A phenylalanine on a loop, next to a helical surface of mixed nonpolar and charged residues, marks the site on this target, an archaeal restriction endonuclease type IV Mrr domain-containing protein.

Target sequence: MPFARDVQADFEKRVVSYLERRGYRIFDDRAILKDIFGRSFKAKLVIDSNGAKYILVIKNWKRPVGVNVLARYDIILQRLLHSSHLKPNIRGIIIAAPSFSYSAIAYSERVKNYGIIMMLIDSRQIG

The binder is a 113-residue nanobody, numbered sequentially rather than by an antibody scheme.

Starting sequence: DVQLVESGGGLVQPGGSLRLSCAASESISGIPVLAWYRQGPGEQRELVAVITAVGQTDYADSVKGRFTISRDNAKNMVYLLMSNLRPEDTAVYYCNRLRGGPWGQGTQVTVSS

This is the structural model for those sequences.
Amino acid sequence: MPFARDVQADFEKRVVSYLERRGYRIFDDRAILKDIFGRSFKAKLVIDSNGAKYILVIKNWKRPVGVNVLARYDIILQRLLHSSHLKPNIRGIIIAAPSFSYSAIAYSERVKNYGIIMMLIDSRQIG
Amino acid sequence: DVQLVESGGGLVQPGGSLRLSCAASESISGIPVLAWYRQGPGEQRELVAVITAVGQTDYADSVKGRFTISRDNAKNMVYLLMSNLRPEDTAVYYCNRLRGGPWGQGTQVTVSS
């Protein structure tokens, strides 16, 4: 049986493989971005075949990922999209996890009505 | 598009408090992030506070601990409670969605020593 760290690394590889099959590739594994108030944080970026970039967040948690996680990243993404000098380089966020709560899924669907690209990818899609 | 109307500004002494209100023309329950901005004389508009649809908040460092943003989805209201006001808080305050939309007229806050 693999240790917990080995299981997490295996999940991350599956997520990356899934994204590669969908035309994404890793653009920058250690990007330095700024949050809504200019504080720095590290992020993974992927790029699609059209040159659009996305923040990639991988949460290999036993419990479903909840709405509070999505809301935190929503604030970060809104800062990036609000800043004109960052357009059009970052279009949205991809959050990959084994599962999401119903409230998280509803949240992600609701934010689409306001032009926020927040894609949730769970274990059913990854395989 | 949602219309947002600011009110509650005024003249206060340093150390004073004010509560700003923002009335929305439509339901705000689905708006992912609402915000307060301010623009001082000769300054660019700056972000002051944000609140998500689920009640998570964040603030500019200059106002953290003194300002509190809140939202009341049932009343379609956003609020900014400002405490321990300083002369540098003097500005026109605006409410908007974080992605932007039409700006309202704002509400003037003047902190005069």
């Amino acid at each position: 049986m693999p240790f917990a760290r080995d299981v997490q690394a295996d999940f991350e590889k599956r997520v990356v493989s899934y994204l590669e099959r969908r035309g994404y590739r890793i653009f920058d594994d250690r990007a330095i971005l700024k949050d809504i108030f200019g504080r720095s944080f590290k992020a993974k970026l992927v790029i699609d075949s059209n040159g659009a970039k996305y923040i990639l967040v991988i949460k290999n948690w036993k419990r479903p990922v909840g709405v509070n996680v999505l809301a935190r990243y929503d604030i970060i993404l809104q800062r990036l999209l609000h800043s004109s000098h960052l357009k059009p380089n970052i279009r949205g966020i991809i959050i990959a996890a084994p599962s999401f709560s119903y409230s998280a899924i509803a949240y992600s669907e609701r934010v689409k009505n306001y032009g926020i690209i927040m894609m949730l990818i769970d274990s059913r899609q990854i395989g | 598009d949602v219309q947002l109307v600011e009110s509650g500004g005024g003249l206060v002494q340093p150390g004073g408090s004010l509560r700003l209100s923002c009335a929305a023309s439509e339901s705000i329950s689905g708006i992912p992030v609402l915000a307060w901005y301010r623009q001082g004389p000769g300054e660019q508009r700056e972000l002051v506070a944000v609140i998500t649809a689920v009640g998570q908040t964040d603030y500019a460092d200059s106002v953290k601990g003194r300002f509190t943003i809140s939202r009341d989805n049932a009343k379609n209201m956003v609020y900014l409670l400002m405490s321990n006001l300083r002369p540098e808080d003097t500005a026109v305050y605006y409410c908007n969605r974080l992605r932007g939309g039409p700006w309202g007229q704002g509400t003037q806050v003047t902190v005069s020593s």

All structures and effects on binding here are computed from a model of the interface, and none is measured. Each candidate makes one change to the reference, meaning the best design so far, and only a predicted improvement is carried forward.

The first candidate changes aspartate 58 to valine in CDR2. The aspartate lies against the target's Phe37 and forms a salt bridge with Arg39, though it is close to the like-charged Asp35. When valine is introduced, predicted binding declines. The complex cannot be placed reliably, so the loss of the salt bridge is only a possible cause.

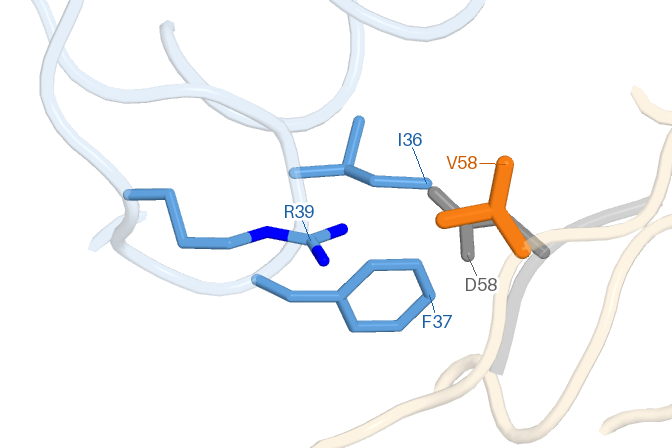
Aspartate 58 to valine, with the old side chain gray, the new one orange, and target Ile36, Phe37 and Arg39 blue. Dashes in these pictures mark polar contacts in a single prediction; only those that persist from model to model count as bonds in the text.

In CDR1, isoleucine 31 to phenylalanine replaces a residue resting on the target's Tyr114. This variant is predicted to bind about as well as the reference. The ring meets the same tyrosine and finds no other partner, so its extra bulk seems to add little.

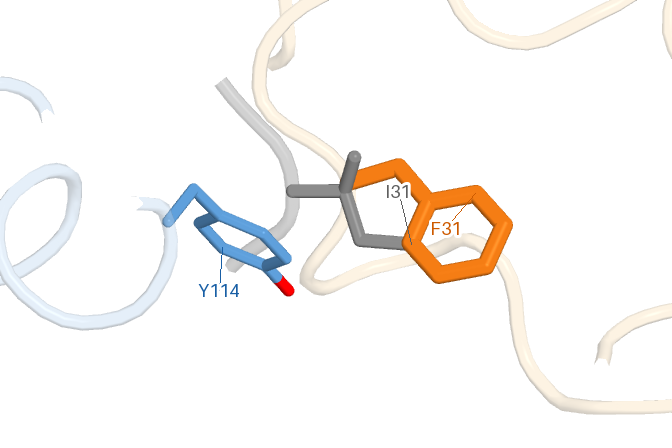
Isoleucine 31 to phenylalanine, beside target Tyr114.

Arginine 99 to phenylalanine alters CDR3, where the arginine touches the target's Leu81 and hydrogen bonds to the backbone of Tyr114. With phenylalanine introduced, modelled affinity rises, and this candidate becomes the reference. The ring settles among target Ile36, Gln78, Arg79 and His82. Burying it between loop and helix probably outweighs the contacts given up, which include a hydrogen bond from binder Gln56 to the backbone of target Arg72.

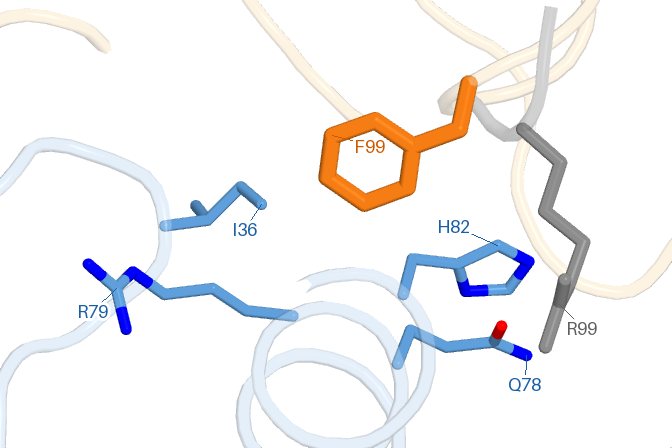
Arginine 99 to phenylalanine, with the old binder overlaid on the new pose at target Ile36, Gln78, Arg79 and His82.

Glycine 30 to leucine adds a side chain where the CDR1 backbone hydrogen bonds to target Tyr114. In this variant, the predicted interaction is preserved. The bond survives and the leucine reaches target Arg110, a contact that may be too peripheral to matter.

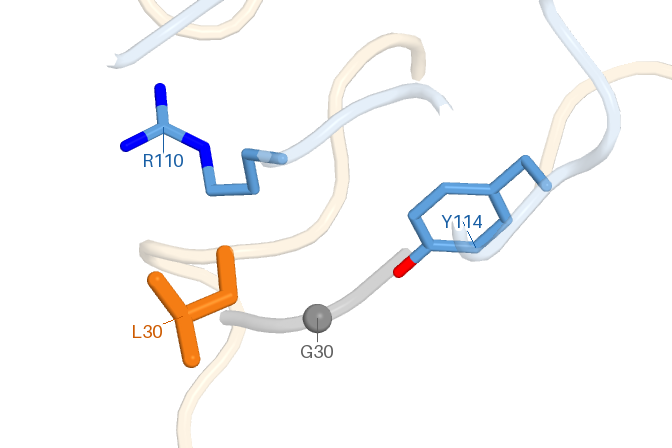
Glycine 30 to leucine, near target Arg110 and Tyr114.

Aspartate 58 to tyrosine puts an aromatic ring in place of the acid that pairs with target Arg39. Against the reference, the computed outcome is a wash. The tyrosine leans on target Ile75, while binder Thr52 loses touch with that residue and nearby contacts shift. New packing may roughly repay the lost salt bridge.

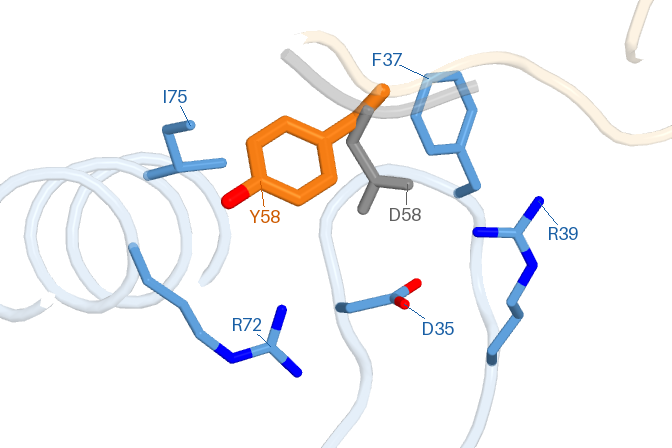
Aspartate 58 to tyrosine, among target Asp35, Phe37, Arg39, Arg72 and Ile75.

Threonine 52 to tyrosine enlarges a CDR2 residue that sits against target Ile75. Under this change, the interface is expected to weaken. The tyrosine touches both Ala71 and Ile75 of the target, but binder Gly30 loses its hydrogen bond to Tyr114. The large ring may nudge the binder out of its seat.

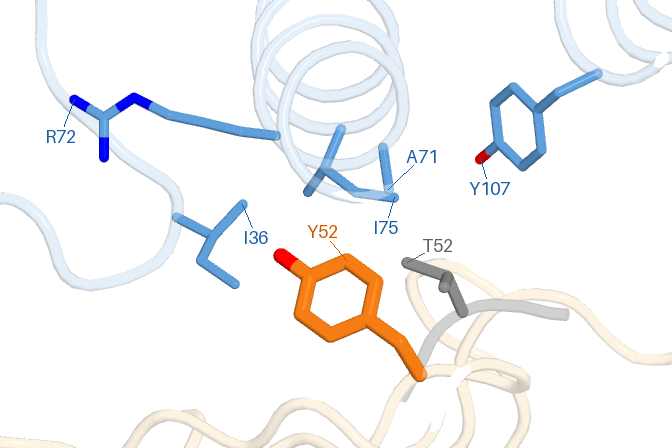
Threonine 52 to tyrosine, facing target Ala71, Arg72 and Ile75.

Tyrosine 59 to arginine changes a CDR2 residue whose backbone hydrogen bonds to target Arg39. When arginine is introduced, predicted binding holds steady. The bond remains, as suits a contact made by the main chain, which probably explains the tolerance for such a different side chain.

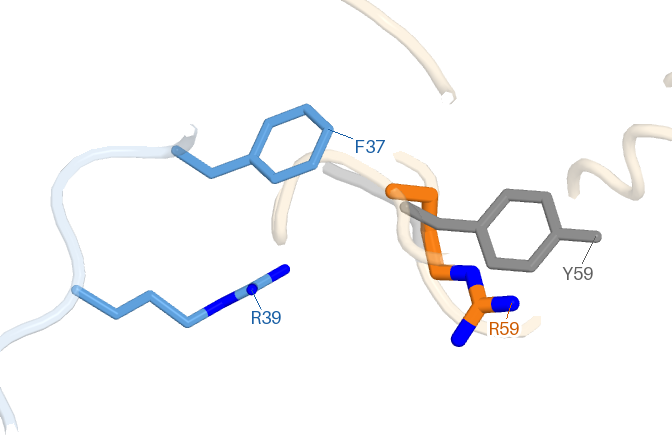
Tyrosine 59 to arginine, near target Phe37 and Arg39.

Leucine 98 to arginine brings a charge to a CDR3 position in contact with target Ile36 and Gln78. The variant is predicted to bind far less avidly than the reference. No dependable binding geometry emerges. A long, charged side chain is plausibly hard to accommodate where leucine covers nonpolar surface.

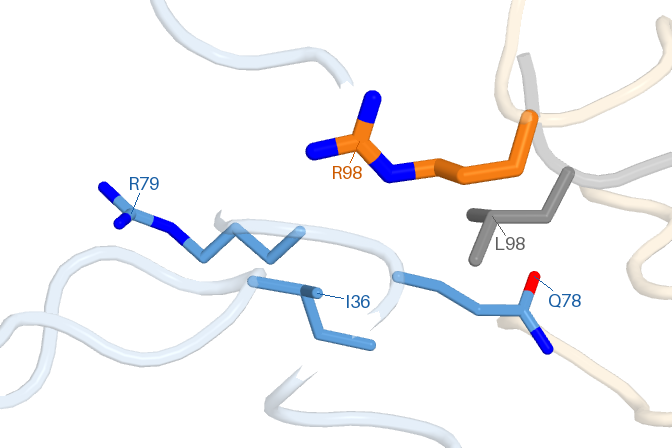
Leucine 98 to arginine, with target Ile36, Gln78 and Arg79.

Proline 32 to tyrosine replaces another CDR1 neighbor of target Tyr114. With tyrosine introduced, computed affinity stays level. The new residue hydrogen bonds to target Asp74 and touches Gln78, Tyr114 and Ile116. However, binder Gly30 loses its hydrogen bond and binder Val54 leaves target Val67, so gains and losses may cancel.

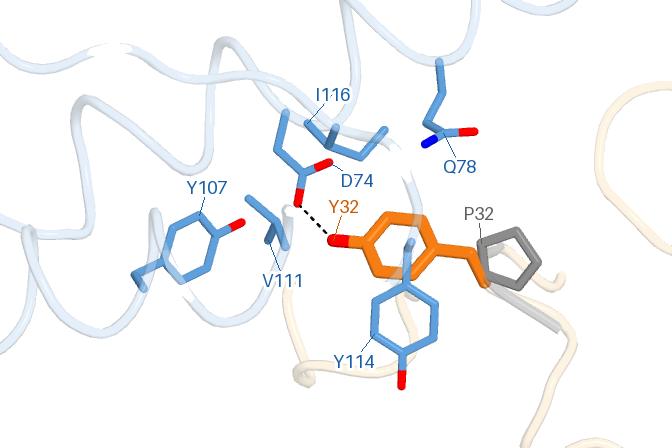
Proline 32 to tyrosine, with the old binder overlaid on the new pose near target Asp74, Gln78, Tyr114 and Ile116.

Valine 50 to arginine alters a CDR2 residue nestled against target Phe37 and Ile75. In this variant, the modelled interaction is greatly weakened. The arrangement of the complex is uncertain, but both of the valine's partners are hydrophobic and would offer a buried charge little compensation for shedding water.

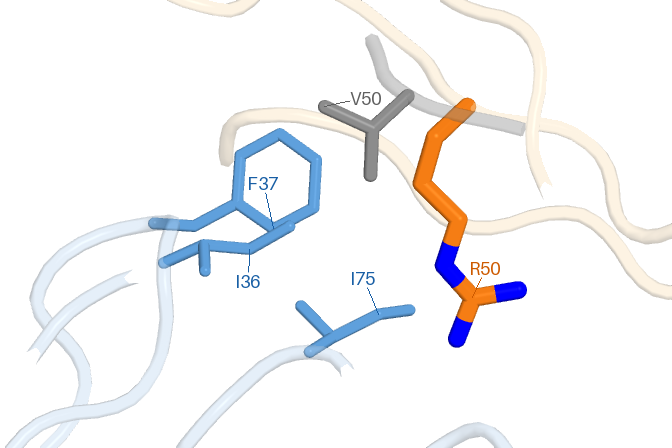
Valine 50 to arginine, beside target Ile36, Phe37 and Ile75.

Valine 33 to isoleucine lengthens a CDR1 side chain that only grazes target Gln78. The predicted outcome is a gain, and this candidate becomes the reference, keeping Phe99. The isoleucine reaches target Asp74, Ile75 and Gln78, although binder Val50 parts from Phe37. One extra carbon appears to fill a gap against the helix.

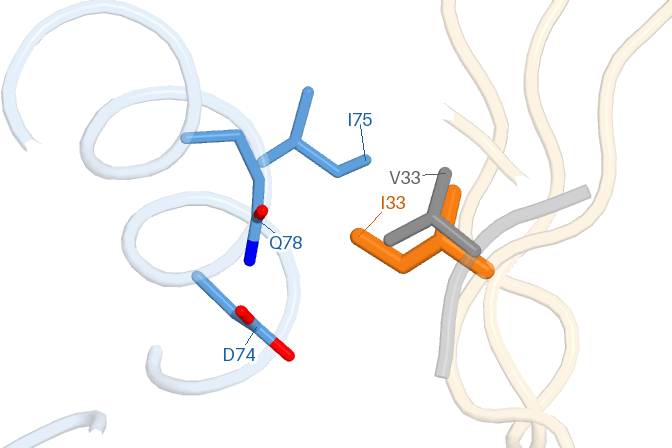
Valine 33 to isoleucine, facing target Asp74, Ile75 and Gln78.

Valine 50 to isoleucine makes the same extension at a residue now touching target Ile75. Under this change, the interface is predicted to become much weaker. The isoleucine keeps Ile75 and adds target Phe37, so the contacts do not explain the loss. Tight space is one possibility.

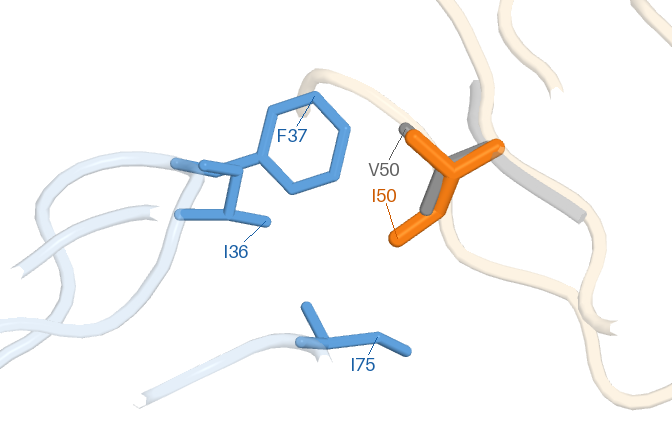
Valine 50 to isoleucine, beside target Ile36, Phe37 and Ile75.

Aspartate 58 to phenylalanine again removes the acid next to target Phe37 and Arg39. When it is introduced into the reference, computed binding declines. The ring contacts target Phe37, Ala71, Arg72 and Ile75, but the salt bridge goes, as do contacts made by binder Gly30, Val50 and Thr52. Unlike tyrosine in the earlier reference, this ring apparently fails to repay what it displaces.

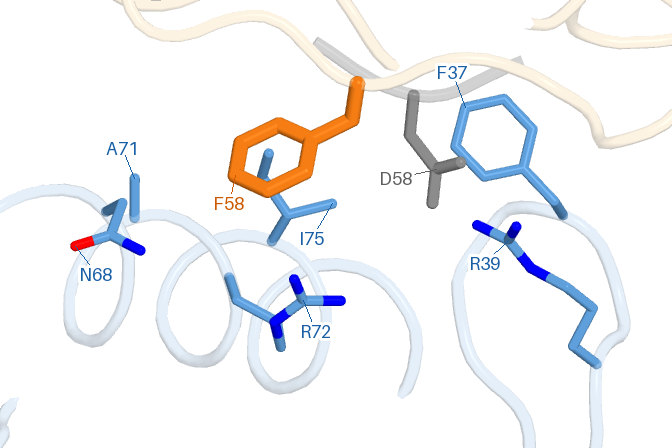
Aspartate 58 to phenylalanine, among target Phe37, Arg39, Ala71, Arg72 and Ile75.

Leucine 98 to histidine swaps the aliphatic side chain on target Ile36 and Gln78 for a polar ring. The variant is expected to bind far less avidly than the reference. Histidine loses Ile36 and merely brushes Gln78. Together with the arginine result, this suggests a need for leucine's shape or nonpolar character.

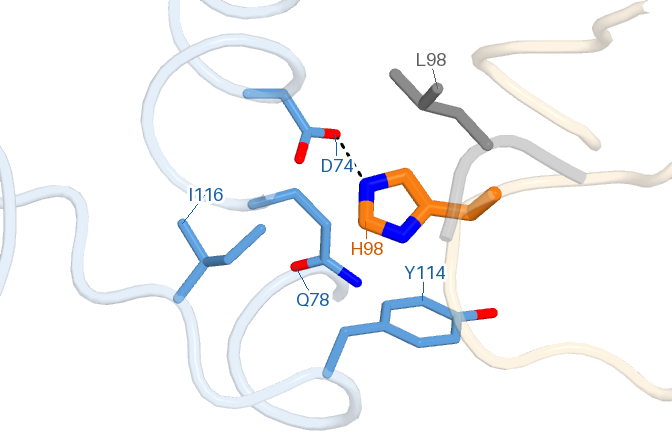
Leucine 98 to histidine, with the old binder overlaid on the new pose near target Asp74, Gln78, Tyr114 and Ile116.

Glutamine 56 to glutamate puts a charge on a CDR2 residue lying against target Ala71. With glutamate introduced, predicted affinity rises, and the change joins Ile33 and Phe99 in a new reference. Glutamate keeps Ala71 and forms a salt bridge with target Arg72, which also engages binder Asp58 and the backbone of Thr57. This polar network is the likely benefit, even though binder Leu98 slips off target Ile36.

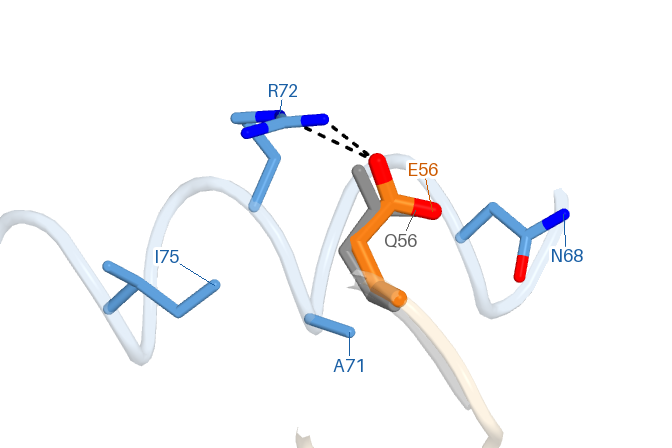
Glutamine 56 to glutamate, with target Asn68, Ala71, Arg72 and Ile75.

Isoleucine 33 to tyrosine places a ring where the binder meets target Ile75 and Gln78. In this variant, the computed interaction is sharply weakened. Tyrosine hydrogen bonds to target Asp74 and Gln78 and reaches Tyr114, but gives up Ile75, while binder Val50 and Asp58 lose contact with the target's Ile36 and Phe37. The new bonds seem a poor trade for that nonpolar fit.

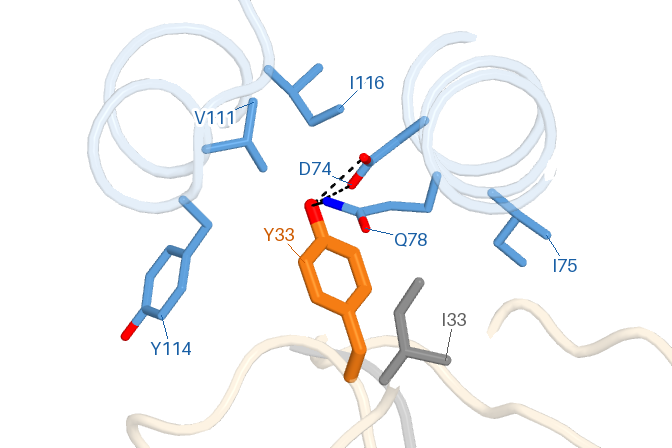
Isoleucine 33 to tyrosine, among target Asp74, Ile75, Gln78 and Tyr114.

Isoleucine 31 to proline changes a residue with no consistent target partner in the current reference. The modelled outcome is a wash. Proline touches target Arg110 and Tyr114, but neighboring binder Gly30 loses its hydrogen bond, perhaps an even exchange.

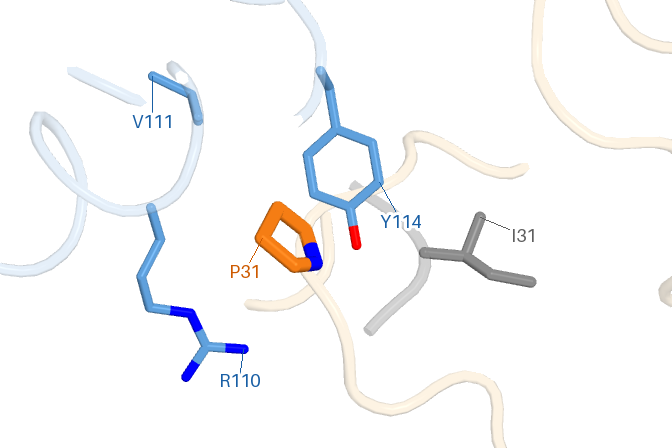
Isoleucine 31 to proline, with the old binder overlaid on the new pose near target Arg110, Val111 and Tyr114.

Phenylalanine 99 to histidine alters the ring held among target Ile36, Gln78, Arg79 and His82. Under this change, the interface is expected to become far weaker. Of those partners, only His82 remains. The smaller, more polar ring probably cannot span the gap between loop and helix.

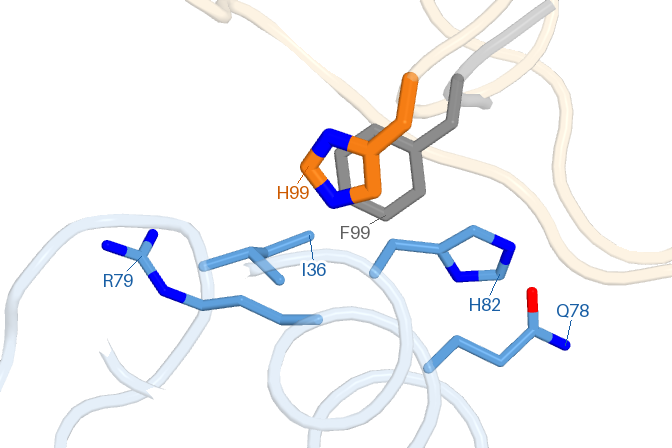
Phenylalanine 99 to histidine, among target Ile36, Gln78, Arg79 and His82.

Isoleucine 33 to valine restores the starting residue at a position touching target Ile75 and Gln78. When valine returns, predicted binding declines steeply. It keeps Ile75 but loses Gln78, and binder Val50 leaves target Ile36. This supports the idea that isoleucine's extra reach matters, also with Glu56 present.

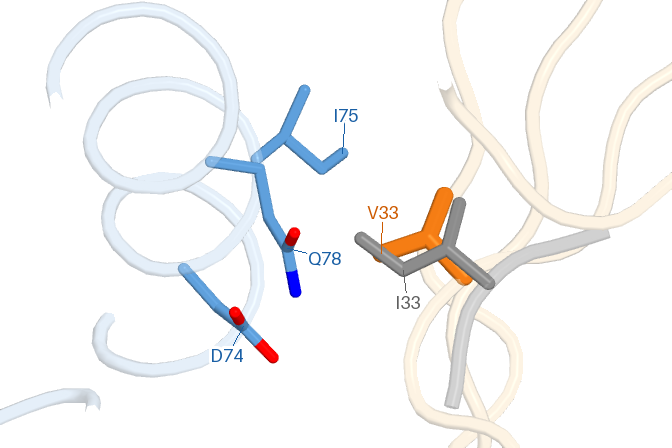
Isoleucine 33 to valine, facing target Asp74, Ile75 and Gln78.

The best design overall combines arginine 99 to phenylalanine, valine 33 to isoleucine and glutamine 56 to glutamate. It is predicted to bind far better than the starting design, and its interface is modelled with confidence.

Final sequence: DVQLVESGGGLVQPGGSLRLSCAASESISGIPILAWYRQGPGEQRELVAVITAVGETDYADSVKGRFTISRDNAKNMVYLLMSNLRPEDTAVYYCNRLFGGPWGQGTQVTVSS

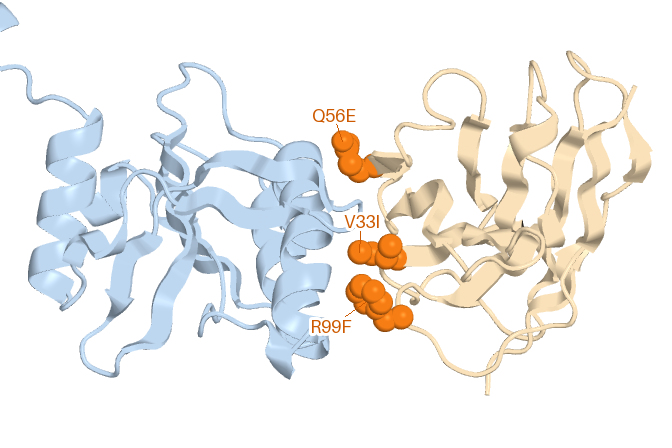
The final complex, with the target pale blue, the binder pale orange and the changed side chains as orange spheres.

The predictions favor a binder that fits closely around the target's Ile36, Phe37, Ile75 and Gln78. That calls for phenylalanine at binder position 99, leucine at 98, isoleucine at 33 and valine at 50, with compact threonine preferred to tyrosine at 52. Size needs judging position by position, since the same added carbon helps at 33 and costs heavily at 50. Beside this patch, the predictions favor acids facing the target's arginines: Glu56 for Arg72, and Asp58 for both Arg39 and Arg72. No replacement tried at 58 improves on aspartate.

Binder positions 30, 31, 32 and 59 tolerate the changes tried without predicted benefit. The changes to avoid are charged or polar side chains in the nonpolar patch, a shorter residue at 33, and added bulk that makes new contacts at the expense of the surrounding fit.